# Minibinder mutations against a bacterial cyclophilin-like domain

The target was a bacterial cyclophilin-like domain-containing protein.

Target sequence: MNKLIITFMICFFSIVSYAKDNQTMTDVQIKLIMNDKIVTATLVDNETTRDFIKLLPLNLTLEDYANTEKISNLPKKLSTKGVPAGYTPSKGDIAYYAPWGNLAIFHKNFSYSRGLVILAKLDSDIELFEVQGSINVKIELIK

Starting binder: EEELEKKERLKRAYESLYDALEILARYEKEGAPEEEIDAQIDETADKAVEVYKVEKDEDSVLDSVYMYDFSEELAEKLMERIREKIAQ

Co-folded model of the target and the binder:
């Protein structure tokens, strides 16, 4: 009799596993691996983000741009079909700048920018991107 | 250095294109006279060609049109005008 109860609990675990296949883009995370640190970010679902994740895994060298962000060129331009014409970035945003075809990680708030598309929001550790100088990062999808 | 200068030219060219697209979108939303819409389509296509001259990527230029909520008819007319001017 006790073995039947354990079997039902195992079946509940299988149901949870099936739910992962139906996960929306809003629950999907990426990890940024920087030497001995790993930081996660939560994706924002849009056409550009769906195009972005097709490039992963990605090795980038992030450089300082202005006193607001780290940037790196992407290997190709992403689709911006149907995305808003621009938005106002917040500290911790990971964005795509269409005119340059680059990734931007904001460590400060910035003003409304046309051609800027939100991709993800850092979950923590934003201060790691405030340090002056180049940062080597590997970006991977978390399933 | 040359790469940075190209990036700055692209930024300026895209800003001019975005300005023109916003005017055209406002004209369509407000029901501007057909002559004013046609003139703005031509102006907008000229700005798109300036981006193309620097970037040489037609698809990136046309993607900018889809960032604005035009009717299908207006979007197709604008994109056809852009393609015509690029071919010249």
């Amino acid at each position: 009799m006790n073995k039947l109860i354990i079997t039902f609990m195992i079946c509940f675990f299988s149901i949870v596993s099936y739910a992962k296949d139906n996960q929306t883009m809003t629950d999907v995370q990426i990890k940024l691996i920087m030497n001995d640190k790993i930081v996660t970010a939560t994706l924002v679902d849009n056409e550009t983000t769906r195009d972005f994740i097709k490039l992963l895994p990605l090795n980038l060298t992030l450089e300082d741009y202005a006193n607001t962000e780290k940037i790196s060129n992407l290997p190709k331009k992403l689709s911006t079909k149907g995305v808003p014409a621009g938005y106002t970035p917040s500290k911790g945003d990971i964005a795509y700048y269409a005119p340059w075809g680059n990734l931007a990680i904001f460590h400060k708030n910035f003003s409304y920018s046309r051609g800027l598309v939100i991709l993800a929001k850092l979950d923590s550790d934003i201060e790691l991107f405030e340090v002056q100088g180049s940062i080597n990062v590997k970006i991977e999808l978390i399933k | 250095e040359e790469e940075l200068e190209k990036k700055e030219r692209l930024k300026r060219a895209y800003e001019s294109l975005y300005d023109a697209l916003e005017i055209l979108a406002r004209y369509e939303k407000e029901g501007a006279p057909e002559e004013e819409i046609d003139a703005q389509i031509d102006e907008t296509a000229d700005k798109a060609v300036e981006v193309y001259k620097v970037e040489k990527d037609e698809d990136s230029v046309l993607d900018s049109v889809y960032m604005y909520d035009f009717s299908e008819e207006l979007a197709e007319k604008l994109m056809e005008r852009i393609r015509e001017k690029i071919a010249q």

All structures and binding outcomes described here were computed rather than measured.

## p.Tyr14Glu + p.Glu15Ala + p.Glu22Asp

In binder helix 1, Tyr14 rested against target Pro99, while Glu15 and Glu22 formed salt bridges with target Arg114. Together, the mutations were predicted to strongly disfavor complex formation, so the starting binder remained the baseline. The mutant had no reliable placement on the target. Losing a ring against proline and removing or shortening two partners of the arginine may all have contributed.

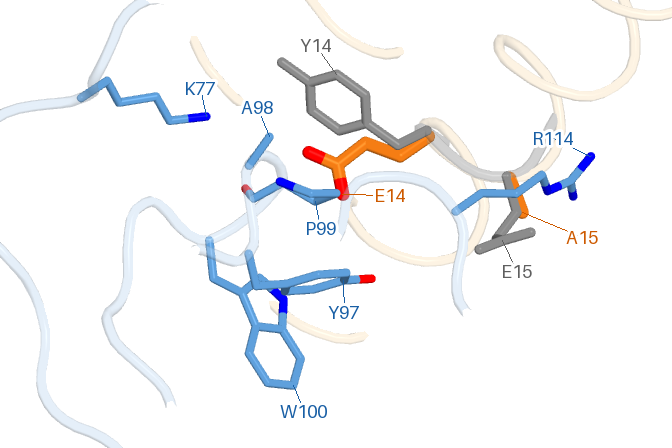
p.Tyr14Glu + p.Glu15Ala overlaid on the earlier pose near target Pro99 and Arg114, with old side chains gray, new ones orange and target residues blue. Throughout, dashed lines are the polar contacts of just the one model drawn; the description keeps to bonds found in a majority of the models.

## p.Met67Gln

Met67, in binder helix 3, lay against target Thr80, Val83 and Ala85. Glutamine here yielded a much tighter predicted binder and became the baseline. Gln67 still touched Thr80 and Val83, and added hydrogen bonds to target Thr80 and the Pro84 backbone. Binder Asp63 also gained a hydrogen bond to the target Thr80 backbone and contact with Lys81. An amide probably suited this loop because it offered similar reach to methionine while pairing with exposed polar groups.

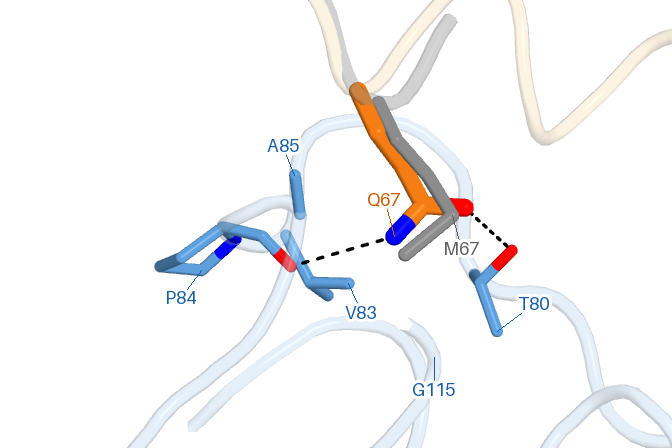
p.Met67Gln beside target Thr80, Val83, Pro84 and Ala85.

## p.Lys7Thr + p.Glu22Asp + p.Tyr68Arg

Binder Lys7 hydrogen-bonded to target Asn73 and met Trp100 through packing and a backbone hydrogen bond. Binder Glu22 paired with target Arg114, and binder Tyr68, in a loop, touched target Ala85. With these mutations, the binder ended up binding far worse in the prediction, and the baseline stood. No dependable complex emerged. Threonine and aspartate may have been too short to reach the old partners, though neither was tested alone.

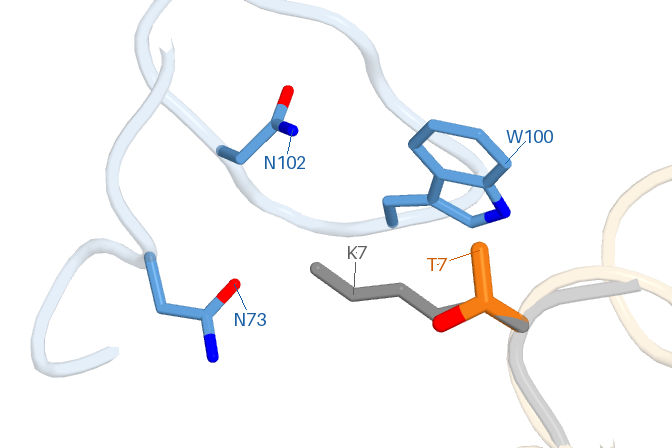
p.Lys7Thr overlaid on the earlier pose near target Asn73 and Trp100.

## p.Lys7Gln + p.Lys11Tyr + p.Tyr18Phe

Along binder helix 1, Lys7 engaged target Asn73 and Trp100, Lys11 lay on Trp100, and Tyr18 covered target Pro99, Arg114 and Gly115. In this mutant, predicted recognition of the target was far poorer than in the baseline. Gln7 kept its Trp100 contacts but lost Asn73, Tyr11 touched target Tyr97 as well as Trp100, and Phe18 lost Pro99. The added aromatic packing apparently could not offset the losses.

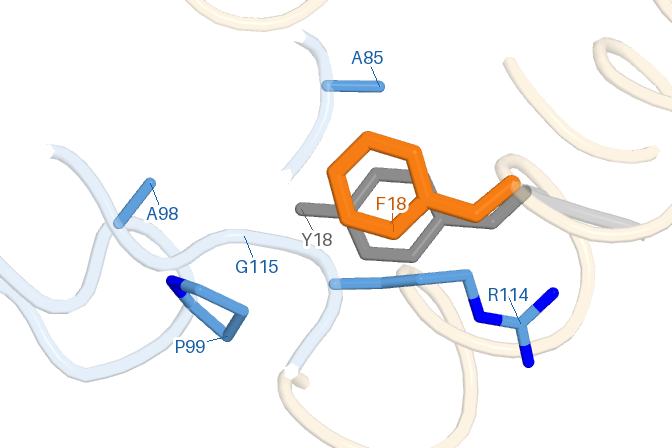
p.Tyr18Phe beside target Pro99, Arg114 and Gly115.

## p.Lys7Glu + p.Asp19Trp + p.Glu55Arg

Binder Lys7 contacted target Asn73 and Trp100, while binder Asp19 and Glu55 formed salt bridges with target Arg114 and Lys77, respectively. The combination was predicted to strongly disfavor complex formation and was dropped. The binding arrangement was uncertain. Both basic target residues had lost an acidic partner, and the new arginine may have repelled Lys77.

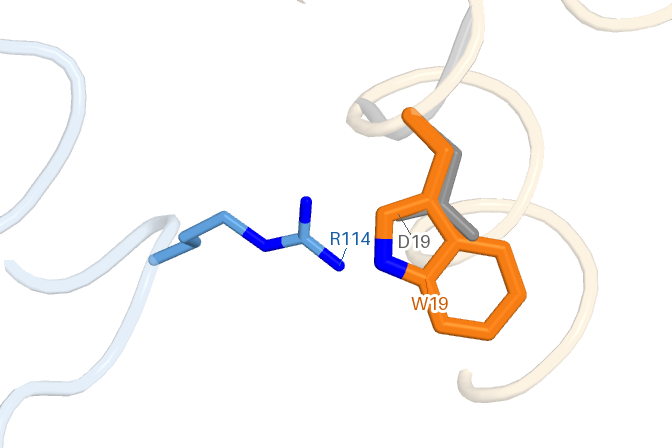
p.Asp19Trp overlaid on the earlier pose near target Arg114.

## p.Glu55Asp + p.Tyr66Glu + p.Tyr68Leu

Binder Glu55 paired with target Lys77, and binder Tyr66 and Tyr68 leaned on target Lys81 and Ala85, respectively. The mutations yielded a much looser predicted binder and were not kept. Asp55 retained the salt bridge, and Glu66 gained one with Lys81, plus a backbone hydrogen bond to target Gly82. However, Leu68 made no lasting contact, binder Asp63 slipped off Lys81, and binder Gln67 lost its hydrogen bond to target Thr80 and its contact with Val83. A poorer fit along this loop probably outweighed the new charge pair.

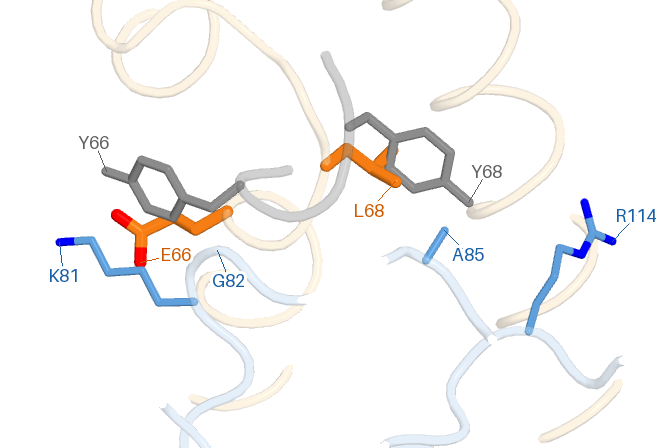
p.Tyr66Glu + p.Tyr68Leu beside target Lys81, Gly82 and Ala85.

## p.Lys11Leu + p.Tyr18Gln + p.Asp63Asn

Binder Lys11 touched target Trp100, binder Tyr18 covered target Pro99, Arg114 and Gly115, and binder Asp63 held target Thr80 and Lys81. As for this set, modelled binding ended up far worse, leaving the baseline in place. The mutant could not be positioned with confidence. Removal of the Tyr18 ring was one plausible cause among the three changes.

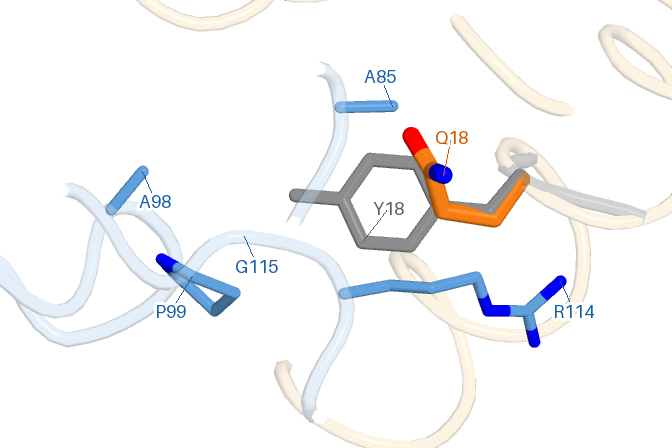
p.Tyr18Gln overlaid on the earlier pose near target Pro99, Arg114 and Gly115.

## p.Val54Ile

Val54, in binder helix 2, had no persistent contact with the target. In the isoleucine mutant, predicted recognition was about equal to that of the baseline, which was retained. Ile54 made no lasting contact either, so its extra carbon probably had little to add.

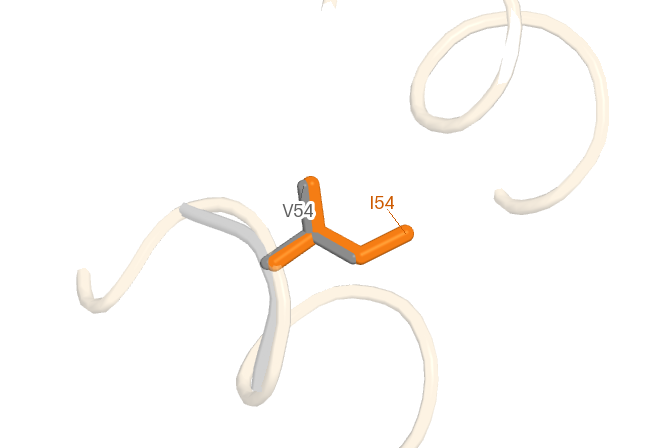
p.Val54Ile, with no target residue near enough to draw.

## p.Glu15Tyr + p.Glu55Tyr + p.Ser60Asp

Binder Glu15 and Glu55 paired with target Arg114 and Lys77, and binder Ser60 grazed that lysine. The mutations were expected to strongly disfavor complex formation and were set aside. No convincing pose was found. Neutral tyrosines could not replace the two salt bridges, and the acid at position 60 apparently did not compensate.

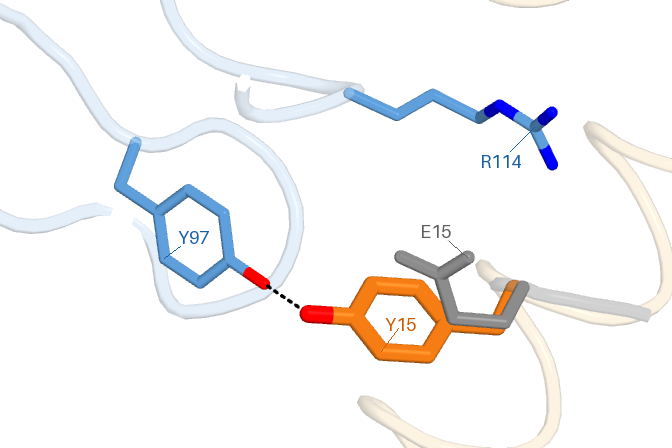
p.Glu15Tyr beside target Tyr97 and Arg114.

## p.Tyr66Asp

Tyr66, in binder helix 3, rested on target Lys81. Aspartate here yielded a binder predicted to be roughly equivalent to the baseline, and tyrosine stayed. Asp66 still lay against Lys81, suggesting that this contact did not require a ring.

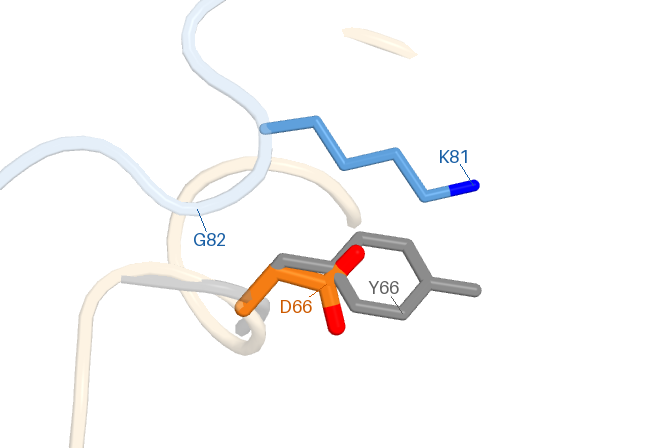
p.Tyr66Asp beside target Lys81 and Gly82.

## p.Glu8Leu + p.Glu15Met + p.Glu55Arg

Binder Glu8 only brushed target Trp100, whereas binder Glu15 and Glu55 bridged to target Arg114 and Lys77. With all three replaced, predicted binding ended up far worse, and the baseline was unchanged. The complex was too uncertain to assign contacts. Removing two salt bridges and putting a positive charge near Lys77 likely spoiled the electrostatic match.

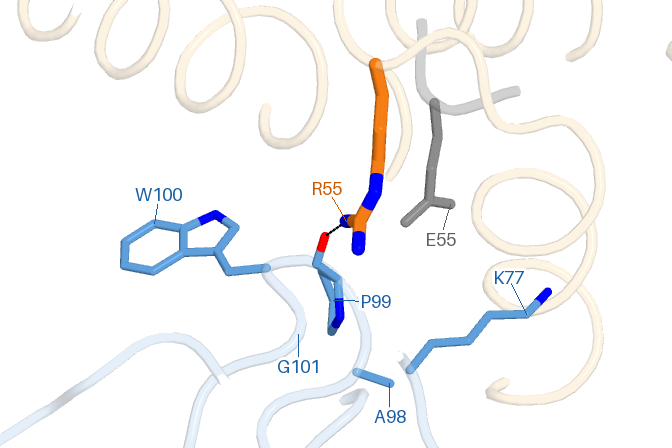
p.Glu55Arg beside target Lys77, Pro99 and Trp100.

## p.Glu3Asp + p.Glu15Asp + p.Tyr68Lys

Binder Glu3 skimmed target Asn73, binder Glu15 paired with target Arg114, and binder Tyr68 touched target Ala85. Computed recognition was far poorer than in the baseline, and the mutant was discarded. Asp3 had no stable contact, while Asp15 kept the salt bridge and added a backbone hydrogen bond with Arg114. Lys68 shifted to target Pro84, and binder Gln67 lost target Thr80 and Val83. As with the earlier set containing Leu68, replacing Tyr68 may have unsettled the neighboring glutamine.

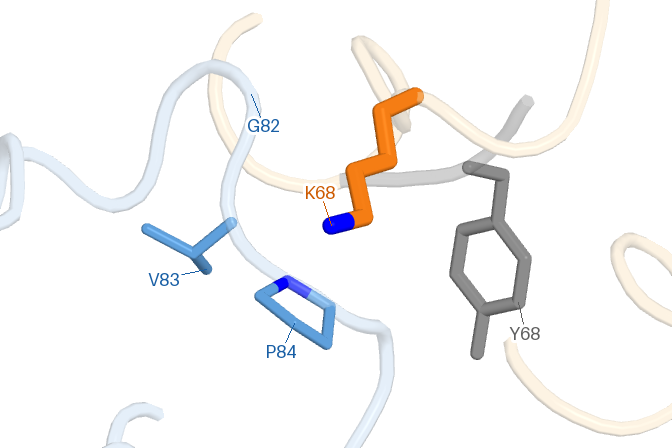
p.Tyr68Lys near target Gly82, Val83 and Pro84, with the old binder overlaid on the new pose.

## p.Glu2Ser + p.Tyr14Trp + p.Val49Ala

Binder Tyr14 lay against target Pro99, while binder Glu2 and Val49 had no regular target partners. The combination was predicted to favor complex formation, and all three mutations entered the baseline. Trp14 stayed on Pro99, and Ser2 and Ala49 remained without partners. The broader ring may have covered the proline better, although no mutant isolated it. Binder Glu55 lost its packing against target Lys77 but kept the salt bridge. Binder Gln67 lost its hydrogen bond to target Thr80, suggesting that this bond was dispensable.

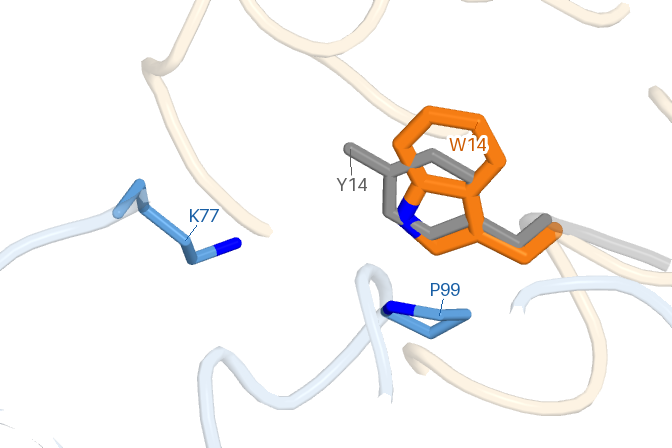
p.Tyr14Trp beside target Lys77 and Pro99.

## p.Glu8Asn + p.Lys11Arg + p.Glu15Lys

Target Trp100 met binder Lys11 and, marginally, Glu8, while target Arg114 paired with binder Glu15. Applied to the new baseline, these mutations yielded a much looser predicted binder and were dropped. Asn8 made no sustained contact, Arg11 stayed on Trp100, and Lys15 sat close to Arg114. Turning a salt bridge into a repulsive pair was the likeliest cause.

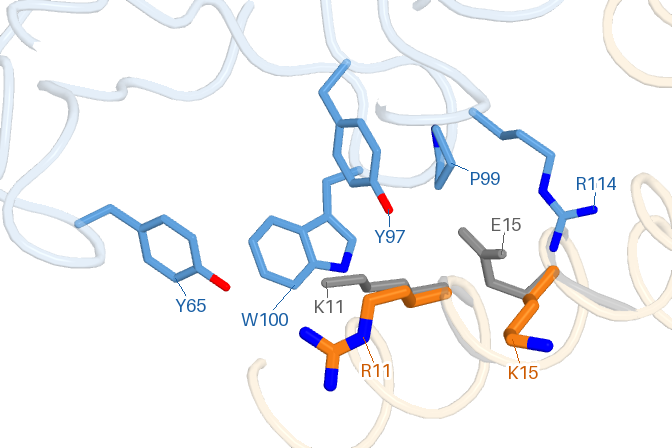
p.Lys11Arg + p.Glu15Lys near target Trp100 and Arg114, with the old binder overlaid on the new pose.

## p.Gln67Phe

Binder Gln67 touched target Thr80, Val83 and Ala85 and hydrogen-bonded to the Pro84 backbone. As for phenylalanine, modelled binding ended up far worse, so glutamine stayed. Phe67 kept only Thr80 and Ala85, and the backbone hydrogen bond between binder Tyr66 and target Gly82 disappeared. The ring could not supply the amide's hydrogen bond, and its bulk may have disturbed the adjacent contacts.

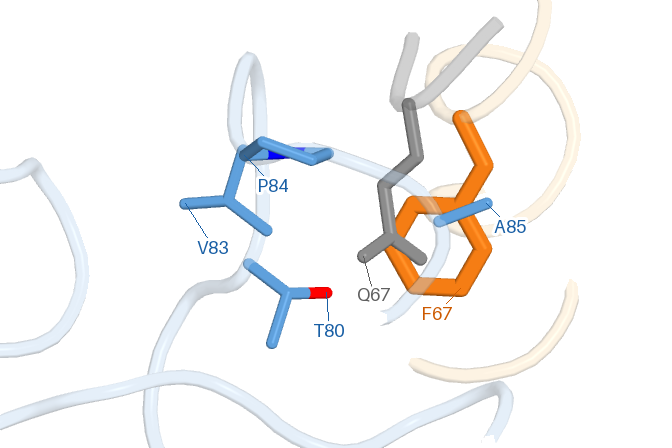
p.Gln67Phe beside target Thr80, Val83, Pro84 and Ala85.

## p.Gln67Leu

Leucine replaced the same binder glutamine, which nestled against the target loop and bonded to its Pro84 backbone. Predicted recognition was far poorer than in the baseline, which again stood. No trustworthy pose resulted. With methionine, phenylalanine and leucine all trailing glutamine, this site appeared to reward hydrogen bonding over hydrophobic contact alone.

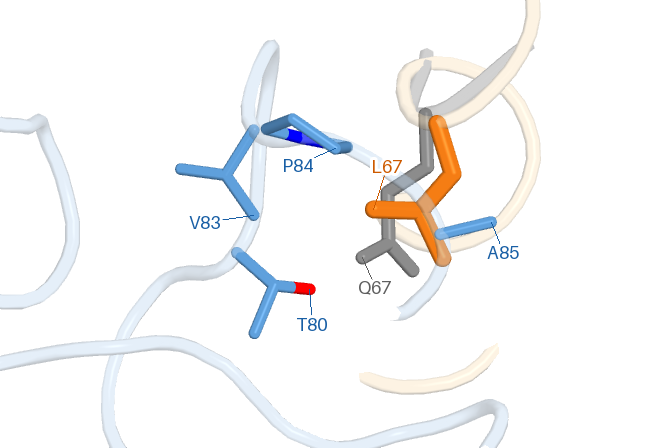
p.Gln67Leu overlaid on the earlier pose near target Thr80, Val83, Pro84 and Ala85.

## p.Tyr18Ala

Binder Tyr18 lay across target Arg114 and Gly115. Trimming it to alanine was predicted to strongly disfavor complex formation, and tyrosine was retained. Ala18 still touched Arg114 but no longer reached Gly115. A methyl group probably left bare much of the surface the ring had covered.

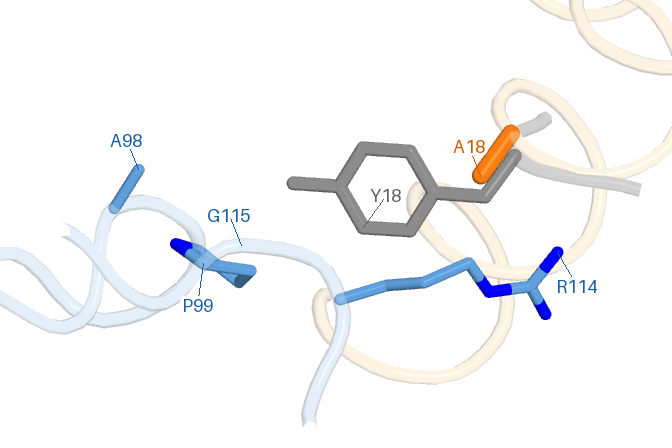
p.Tyr18Ala beside target Pro99, Arg114 and Gly115.

## Final design

The best design carried p.Glu2Ser + p.Tyr14Trp + p.Val49Ala + p.Met67Gln. It was predicted to bind far better than the starting binder, with a confidently modelled interface.

Final binder: ESELEKKERLKRAWESLYDALEILARYEKEGAPEEEIDAQIDETADKAAEVYKVEKDEDSVLDSVYQYDFSEELAEKLMERIREKIAQ

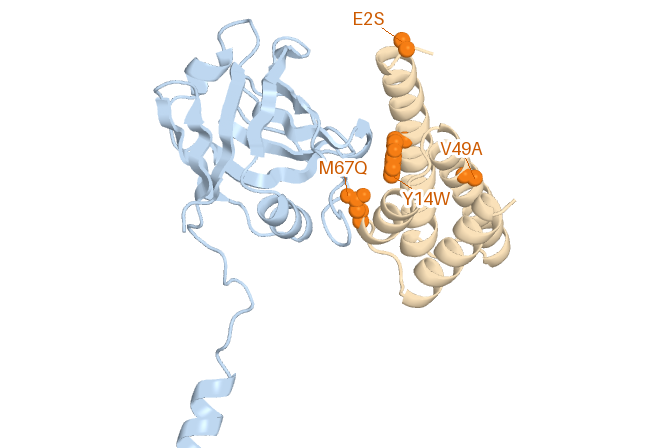
The whole final complex, with the target pale blue, the binder pale orange and side chains that differ from the start as orange spheres.

## What the predictions favored

The clearest preferences, supported by single mutations, were glutamine at binder position 67, bonded to the target Pro84 backbone, and tyrosine over alanine at 18, covering target Arg114 and Gly115.

Evidence elsewhere came from combined mutations. The predictions favored acids at binder positions 15, 19 and 22 around target Arg114, and at 55 opposite target Lys77, which binder Asp57 also engaged in the final design. They favored lysines at binder positions 7 and 11 along target Trp100, a large aromatic at 14 on target Pro99, aspartate at 63 beside target Thr80, and tyrosine at 68 on target Ala85. Binder positions 54 and 66 tolerated the single changes tried.

The predictions argued against hydrophobic residues at binder position 67, a small residue at 18, replacing Tyr68, and neutralizing or reversing the acids facing target Arg114 and Lys77.